The target is a serine hydrolase from Corynebacterium.

Target sequence: MRKRLIAGLLSAALLAGCGSPPQPPPPTVTVWVTPTPTPEPPPPESPEEQGTVREAVDRVIDRYGGEAEVAFFDGEQARTAGLVQDAPAWSTVKIPIAVAALRRDPSLVGAVQTAVRVSDNQAAQQLWLSLGTPEEAGRATEAILAEAGVATAVQAAVTRPEFSSFGQTRWTPQDQVVFAARLPCLADAEPVLAAMGQIAAGQDYGLGIIPGAHYKGGWGPDPDGRYVVRQFGLVPTDGGQGVSPVALIVRPASGQYADGQAMLTALAQQLPDLPAVDCRA

Starting minibinder: SRIVRRMMYQVEDMMDGLAQFIQDMEEYADNGRELSEEEKEQLAMLKSLFRQAMDLYDALKEMDDDGNKDEEELERLRRVLRRLMFDFYN

Every structure and outcome described here is computed, and none is measured.

What happens when the binder takes the swaps M25→W, F50→I and R82→D? Its M25 rests against target A201, F50 against target L5 and L9, and R82 against target P161 and E162.

Result: The modelled interface deteriorates sharply, and the starting sequence remains the working design. The binder can no longer be placed reliably. Aspartate may repel target E162, or tryptophan may crowd A201, but no swap can be blamed individually.

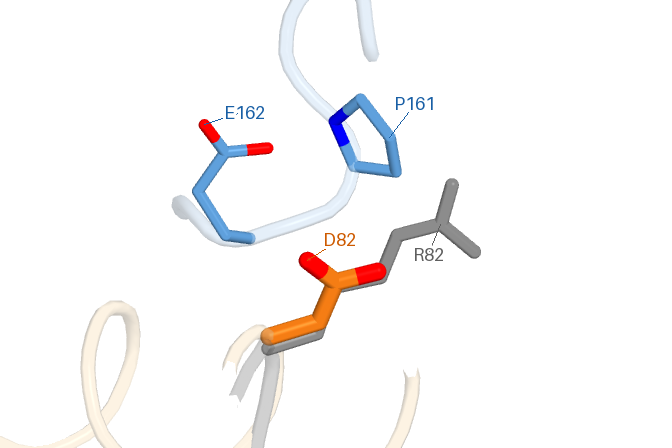
R82→D is laid onto the earlier pose beside target P161 and E162, with the old side chain gray, the new one orange and target residues blue. Each close-up shows one of several predicted models, with close polar atoms joined by dashes; only those that persist from model to model count as bonds in the text.

How does a design with D16→I, E39→I and Y89→M fare? Binder D16 has no steady partner, while E39 touches target A200 and hydrogen-bonds to the A201 backbone. Y89, in the binder's tail, lies against target F163, G220, P221 and Y227, with hydrogen bonds to Y227 and, through its backbone, N121.

Result: This set is computed to be strongly unfavorable and is dropped. No dependable binding arrangement emerges. Losing the side-chain hydrogen bonds at 39 and 89, along with the aromatic ring, is a plausible cause.

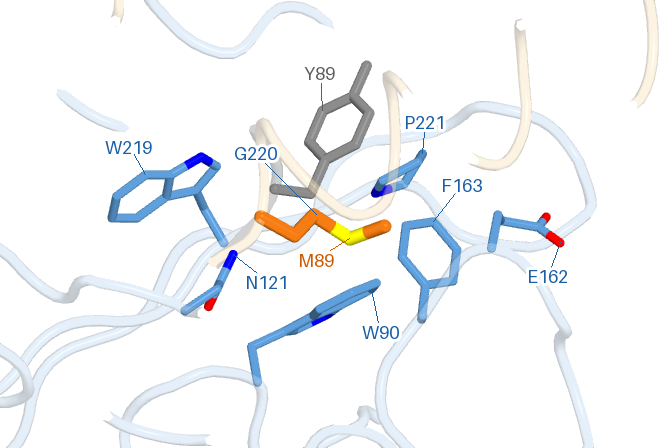
Y89→M is laid onto the earlier pose near target F163, W219, G220 and P221.

What do D16→N, M54→N and F86→L do? Of these binder residues, only F86 in helix 3 has steady contacts, covering target E162, F163 and S164 while its backbone bonds to N121 and E162.

Result: The modelled interface deteriorates, so the working design stands. The binder shifts, and its new asparagines only graze the target. L86 keeps the backbone bonds but loses target S164, suggesting that leucine covers this loop less well than a ring, though the other swaps may contribute.

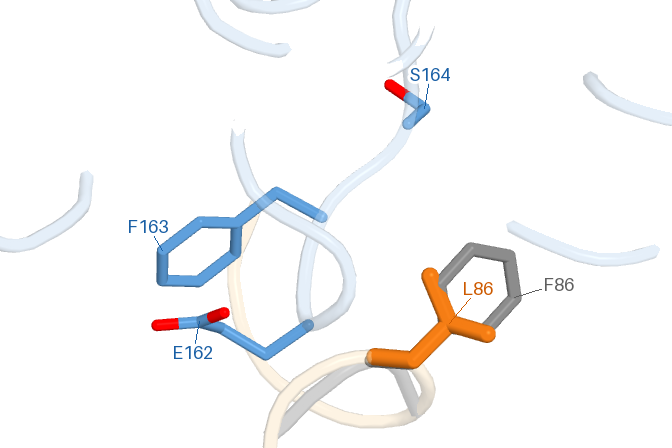
F86→L appears beside target E162, F163 and S164, with the old binder laid onto the new pose.

What follows from A19→E and R82→I? A19 in binder helix 1 touches target L9, and R82 in helix 3 meets target P161 and E162.

Result: The pair is computed to be favorable and enters the working design. I82 keeps the same partners, while the binder moves and both E19 and F50 end up without contact with target L9. A compact nonpolar side chain may suit the proline ring better than arginine does, but its effect cannot be separated from that of E19.

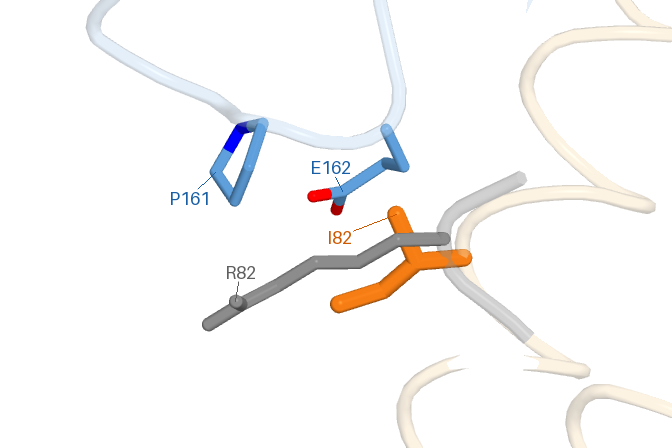
R82→I is shown with target P161 and E162.

What is the effect of G17→N alone? This glycine in binder helix 1 has no lasting contact with the target.

Result: The modelled interface improves, and N17 is carried forward. It hydrogen-bonds to target Y227 and leans against Y257. As the binder resettles, its D13 bonds to target Y227 and its D87 to target Q122, while its Q20 leaves target A258. The amide probably helps by giving a tyrosine a polar partner where glycine has no side chain to offer.

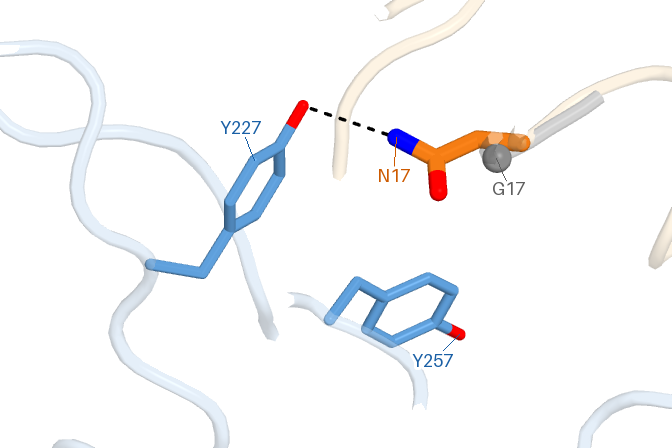
G17→N is shown with target Y227 and Y257.

How do F21→Y, E38→I and Q42→Y act together? Binder F21 touches target G202, W219 and Y257. In binder helix 2, E38 hydrogen-bonds to target T114, forms a salt bridge with R117 and touches V118, while Q42 contacts target V118 and bonds to its backbone.

Result: The combination is computed to be favorable, and all three swaps join the working design. In the adjusted pose, binder Y21 lies along target G202 and Q203 and hydrogen-bonds to the latter. I38 meets target Q113, R117 and V118, Y42 also covers V118, and binder S36 gains a bond to target R117. Nonpolar contact around the valine and the new hydrogen bonds may outweigh the lost polar links, though no swap earns the credit alone.

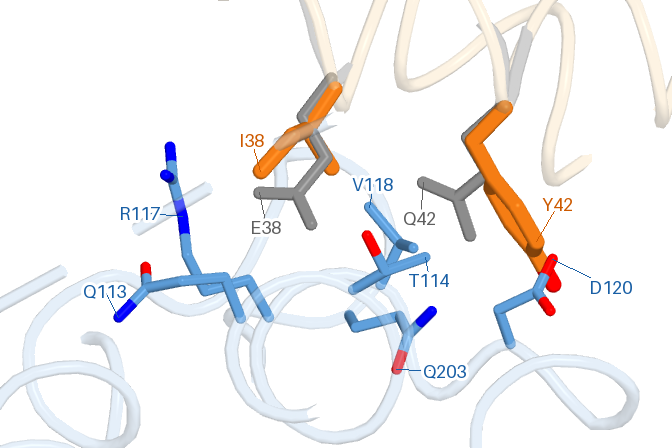
E38→I and Q42→Y appear near target Q113, T114, R117 and V118, with the old binder laid onto the new pose.

What does D87→G do? D87 in binder helix 3 hydrogen-bonds to target Q122.

Result: The modelled interface is about as good as before, and the working design keeps D87. The binder shifts, with glycine only brushing target N121. The bond to Q122 seems dispensable, perhaps because water can serve these polar groups equally well.

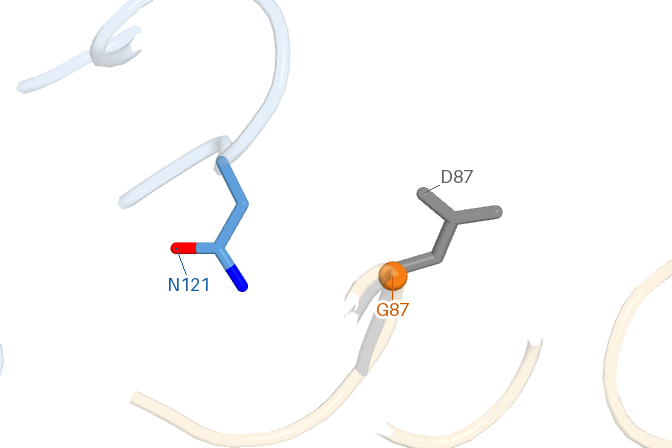
D87→G is shown near target N121, with the old binder laid onto the new pose.

What comes of F88→P? F88, at the end of binder helix 3, rests against target W219.

Result: The modelled interface deteriorates severely, leaving no trustworthy placement, and F88 stays. Proline removes an aromatic contact and lacks the backbone NH that a helix needs, so it may also distort the adjoining tail.

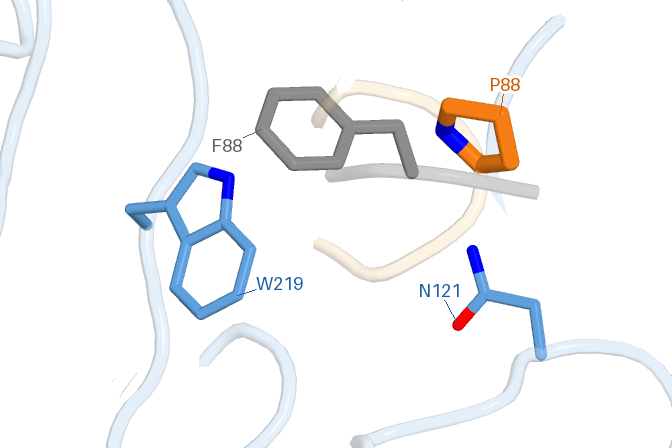
F88→P is shown with target N121 and W219.

How does the design respond to A44→M and N90→L? Binder A44 has no steady contact. The terminal N90 touches target W219 and hydrogen-bonds to S91 and W219 through its backbone, and to S91 and S119 through its side chain.

Result: Computed to be unfavorable, the pair is set aside. M44 finds no partner, and L90 keeps the backbone bonds but loses the side-chain ones. The binder shifts, its Y21 trading a bond to target Q203 for bonds to W219 and Y257. The likelier cause is leucine, whose side chain cannot hydrogen-bond to the serines, although it is not tested alone.

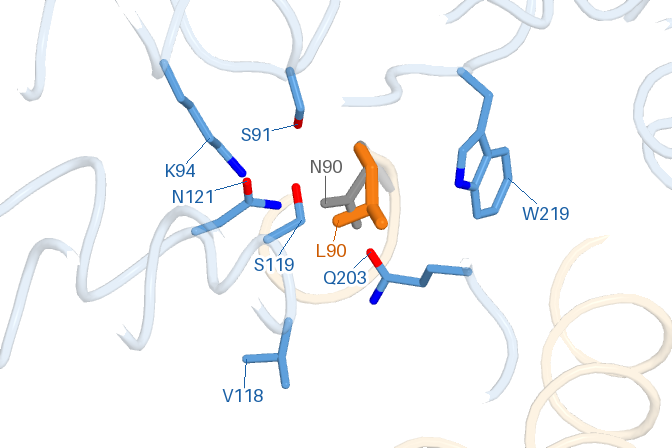
N90→L is shown among target S91, K94, S119 and W219.

What does E39→M do by itself? E39 in binder helix 2 touches target A200 and hydrogen-bonds to the backbone of A201.

Result: The modelled interface deteriorates, and E39 is retained. Methionine still reaches target A200 but loses the bond, and binder Y21 again moves from target Q203 toward W219 and Y257. A hydrogen-bond acceptor appears to matter here, which also fits the earlier design containing isoleucine at 39.

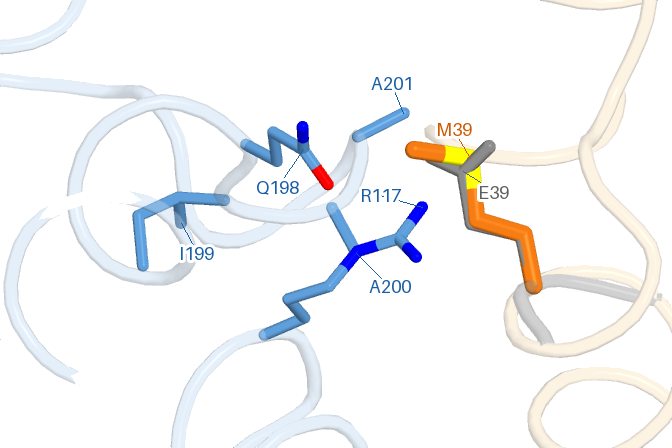
E39→M appears beside target A200 and A201, with the old binder laid onto the new pose.

What happens with K61→E? K61 in binder helix 2 makes no steady contact with the target.

Result: The swap is computed to be roughly neutral and is not adopted. Glutamate finds no partner either, so the charge reversal is probably too remote to matter.

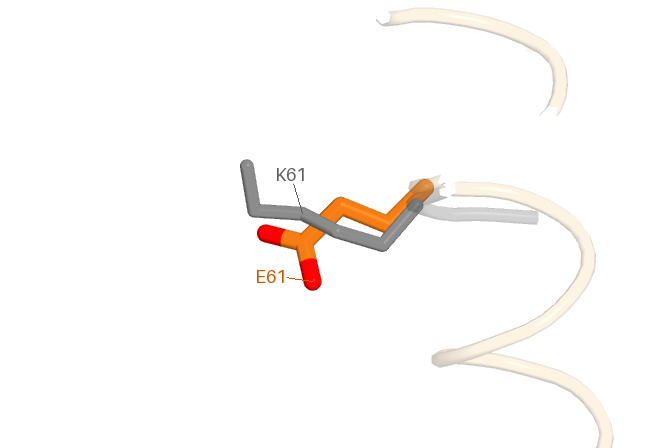
K61→E is shown with no target residue close enough to draw.

How do F86→Y and Y89→Q fare together? Binder F86 covers target E162, F163 and S164. Binder Y89 touches target F163, W219, P221 and Y227 and hydrogen-bonds to Y227.

Result: The modelled interface deteriorates, and neither swap is kept. Y86 adds a bond to target Q125, but Q89 loses target P221 and Y227, and binder Y21 again gives up its bond to target Q203 as the pose moves. Loss of the tyrosine's reach and hydroxyl at 89 is the likely cost.

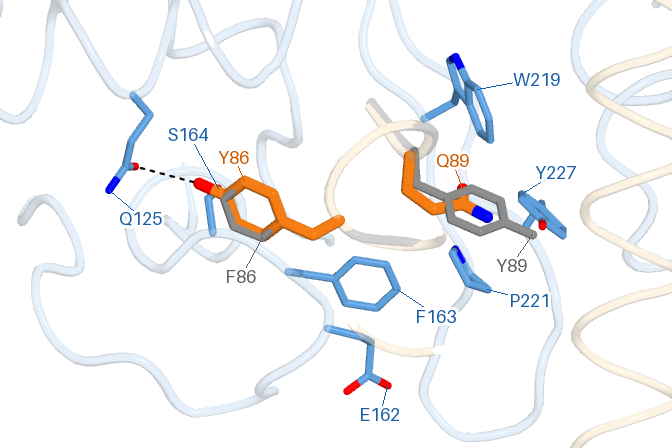
F86→Y and Y89→Q are shown with target Q125, F163, W219, P221 and Y227.

What do M54→E and I82→Y bring? Binder M54 lacks a steady partner, while I82 sits against target P161 and E162.

Result: The modelled interface holds about level, and the working design is unchanged. E54 makes no steady contact, and Y82 meets the same residues as isoleucine. This loop seems to accept either an aliphatic or an aromatic surface.

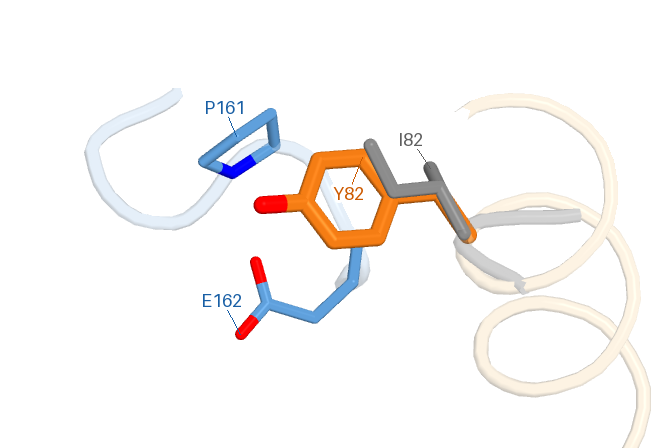
I82→Y is shown with target P161 and E162.

What is the effect of K47→R, R51→F and F86→Y? K47 and R51 in binder helix 2 have no lasting contacts, while F86 lies over target E162, F163 and S164.

Result: There is little computed change, and the swaps are not carried forward. The pose shifts, with R47 and F51 still unengaged. Y86 keeps its contacts and again bonds to target Q125, without evident gain. Its apparent tolerance here points to Y89→Q as the harmful member of the earlier pair.

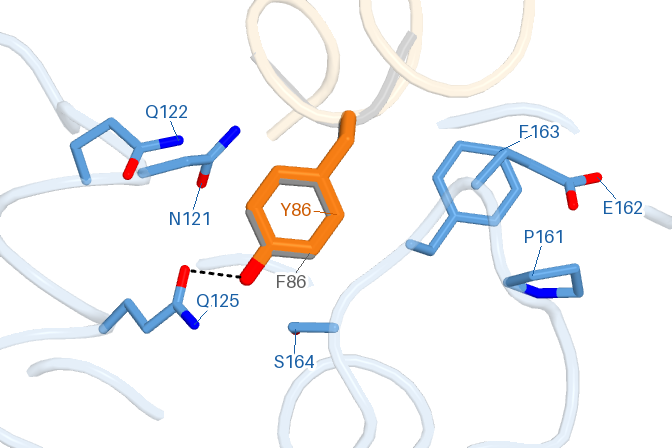
F86→Y is shown with target Q125, E162, F163 and S164.

The best design overall carries G17→N, A19→E, F21→Y, E38→I, Q42→Y and R82→I. Its modelled interface is far better than the starting one and is predicted with confidence.

Final sequence: SRIVRRMMYQVEDMMDNLEQYIQDMEEYADNGRELSEIEKEYLAMLKSLFRQAMDLYDALKEMDDDGNKDEEELERLRRVLIRLMFDFYN

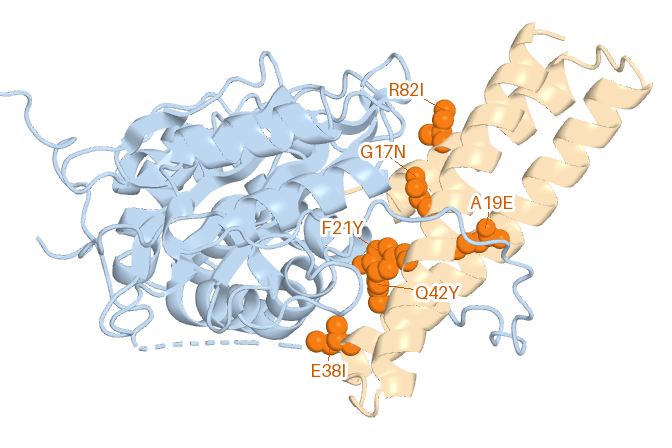
The whole final complex has the target in pale blue and the binder in pale orange, with side chains that differ from the start as orange spheres.

The predictions favor a binder whose C-terminal end carries aromatic rings at 86, 88 and 89, with F86 over the target's E162–S164 loop, F88 against target W219, and Y89 reaching target P221 and Y227. They also favor polar side chains where specific partners wait: N90 for target S91 and S119, E39 for the target A201 backbone, and N17 for target Y227. Single swaps support N17 and E39 most directly.

With evidence only from combined swaps, the predictions also favor Y21 beside target Q203, I38 and Y42 around target V118, and isoleucine or tyrosine at 82 against target P161. They argue against proline at 88, a nonpolar residue at 39 and probably 90, and smaller nonaromatic residues at 89, and less certainly against leucine at 86 or aspartate at 82. The swaps tried at binder 47, 51, 54 and 61 show no predicted gain, and hydrogen bonds to target Q122 or Q125 appear optional.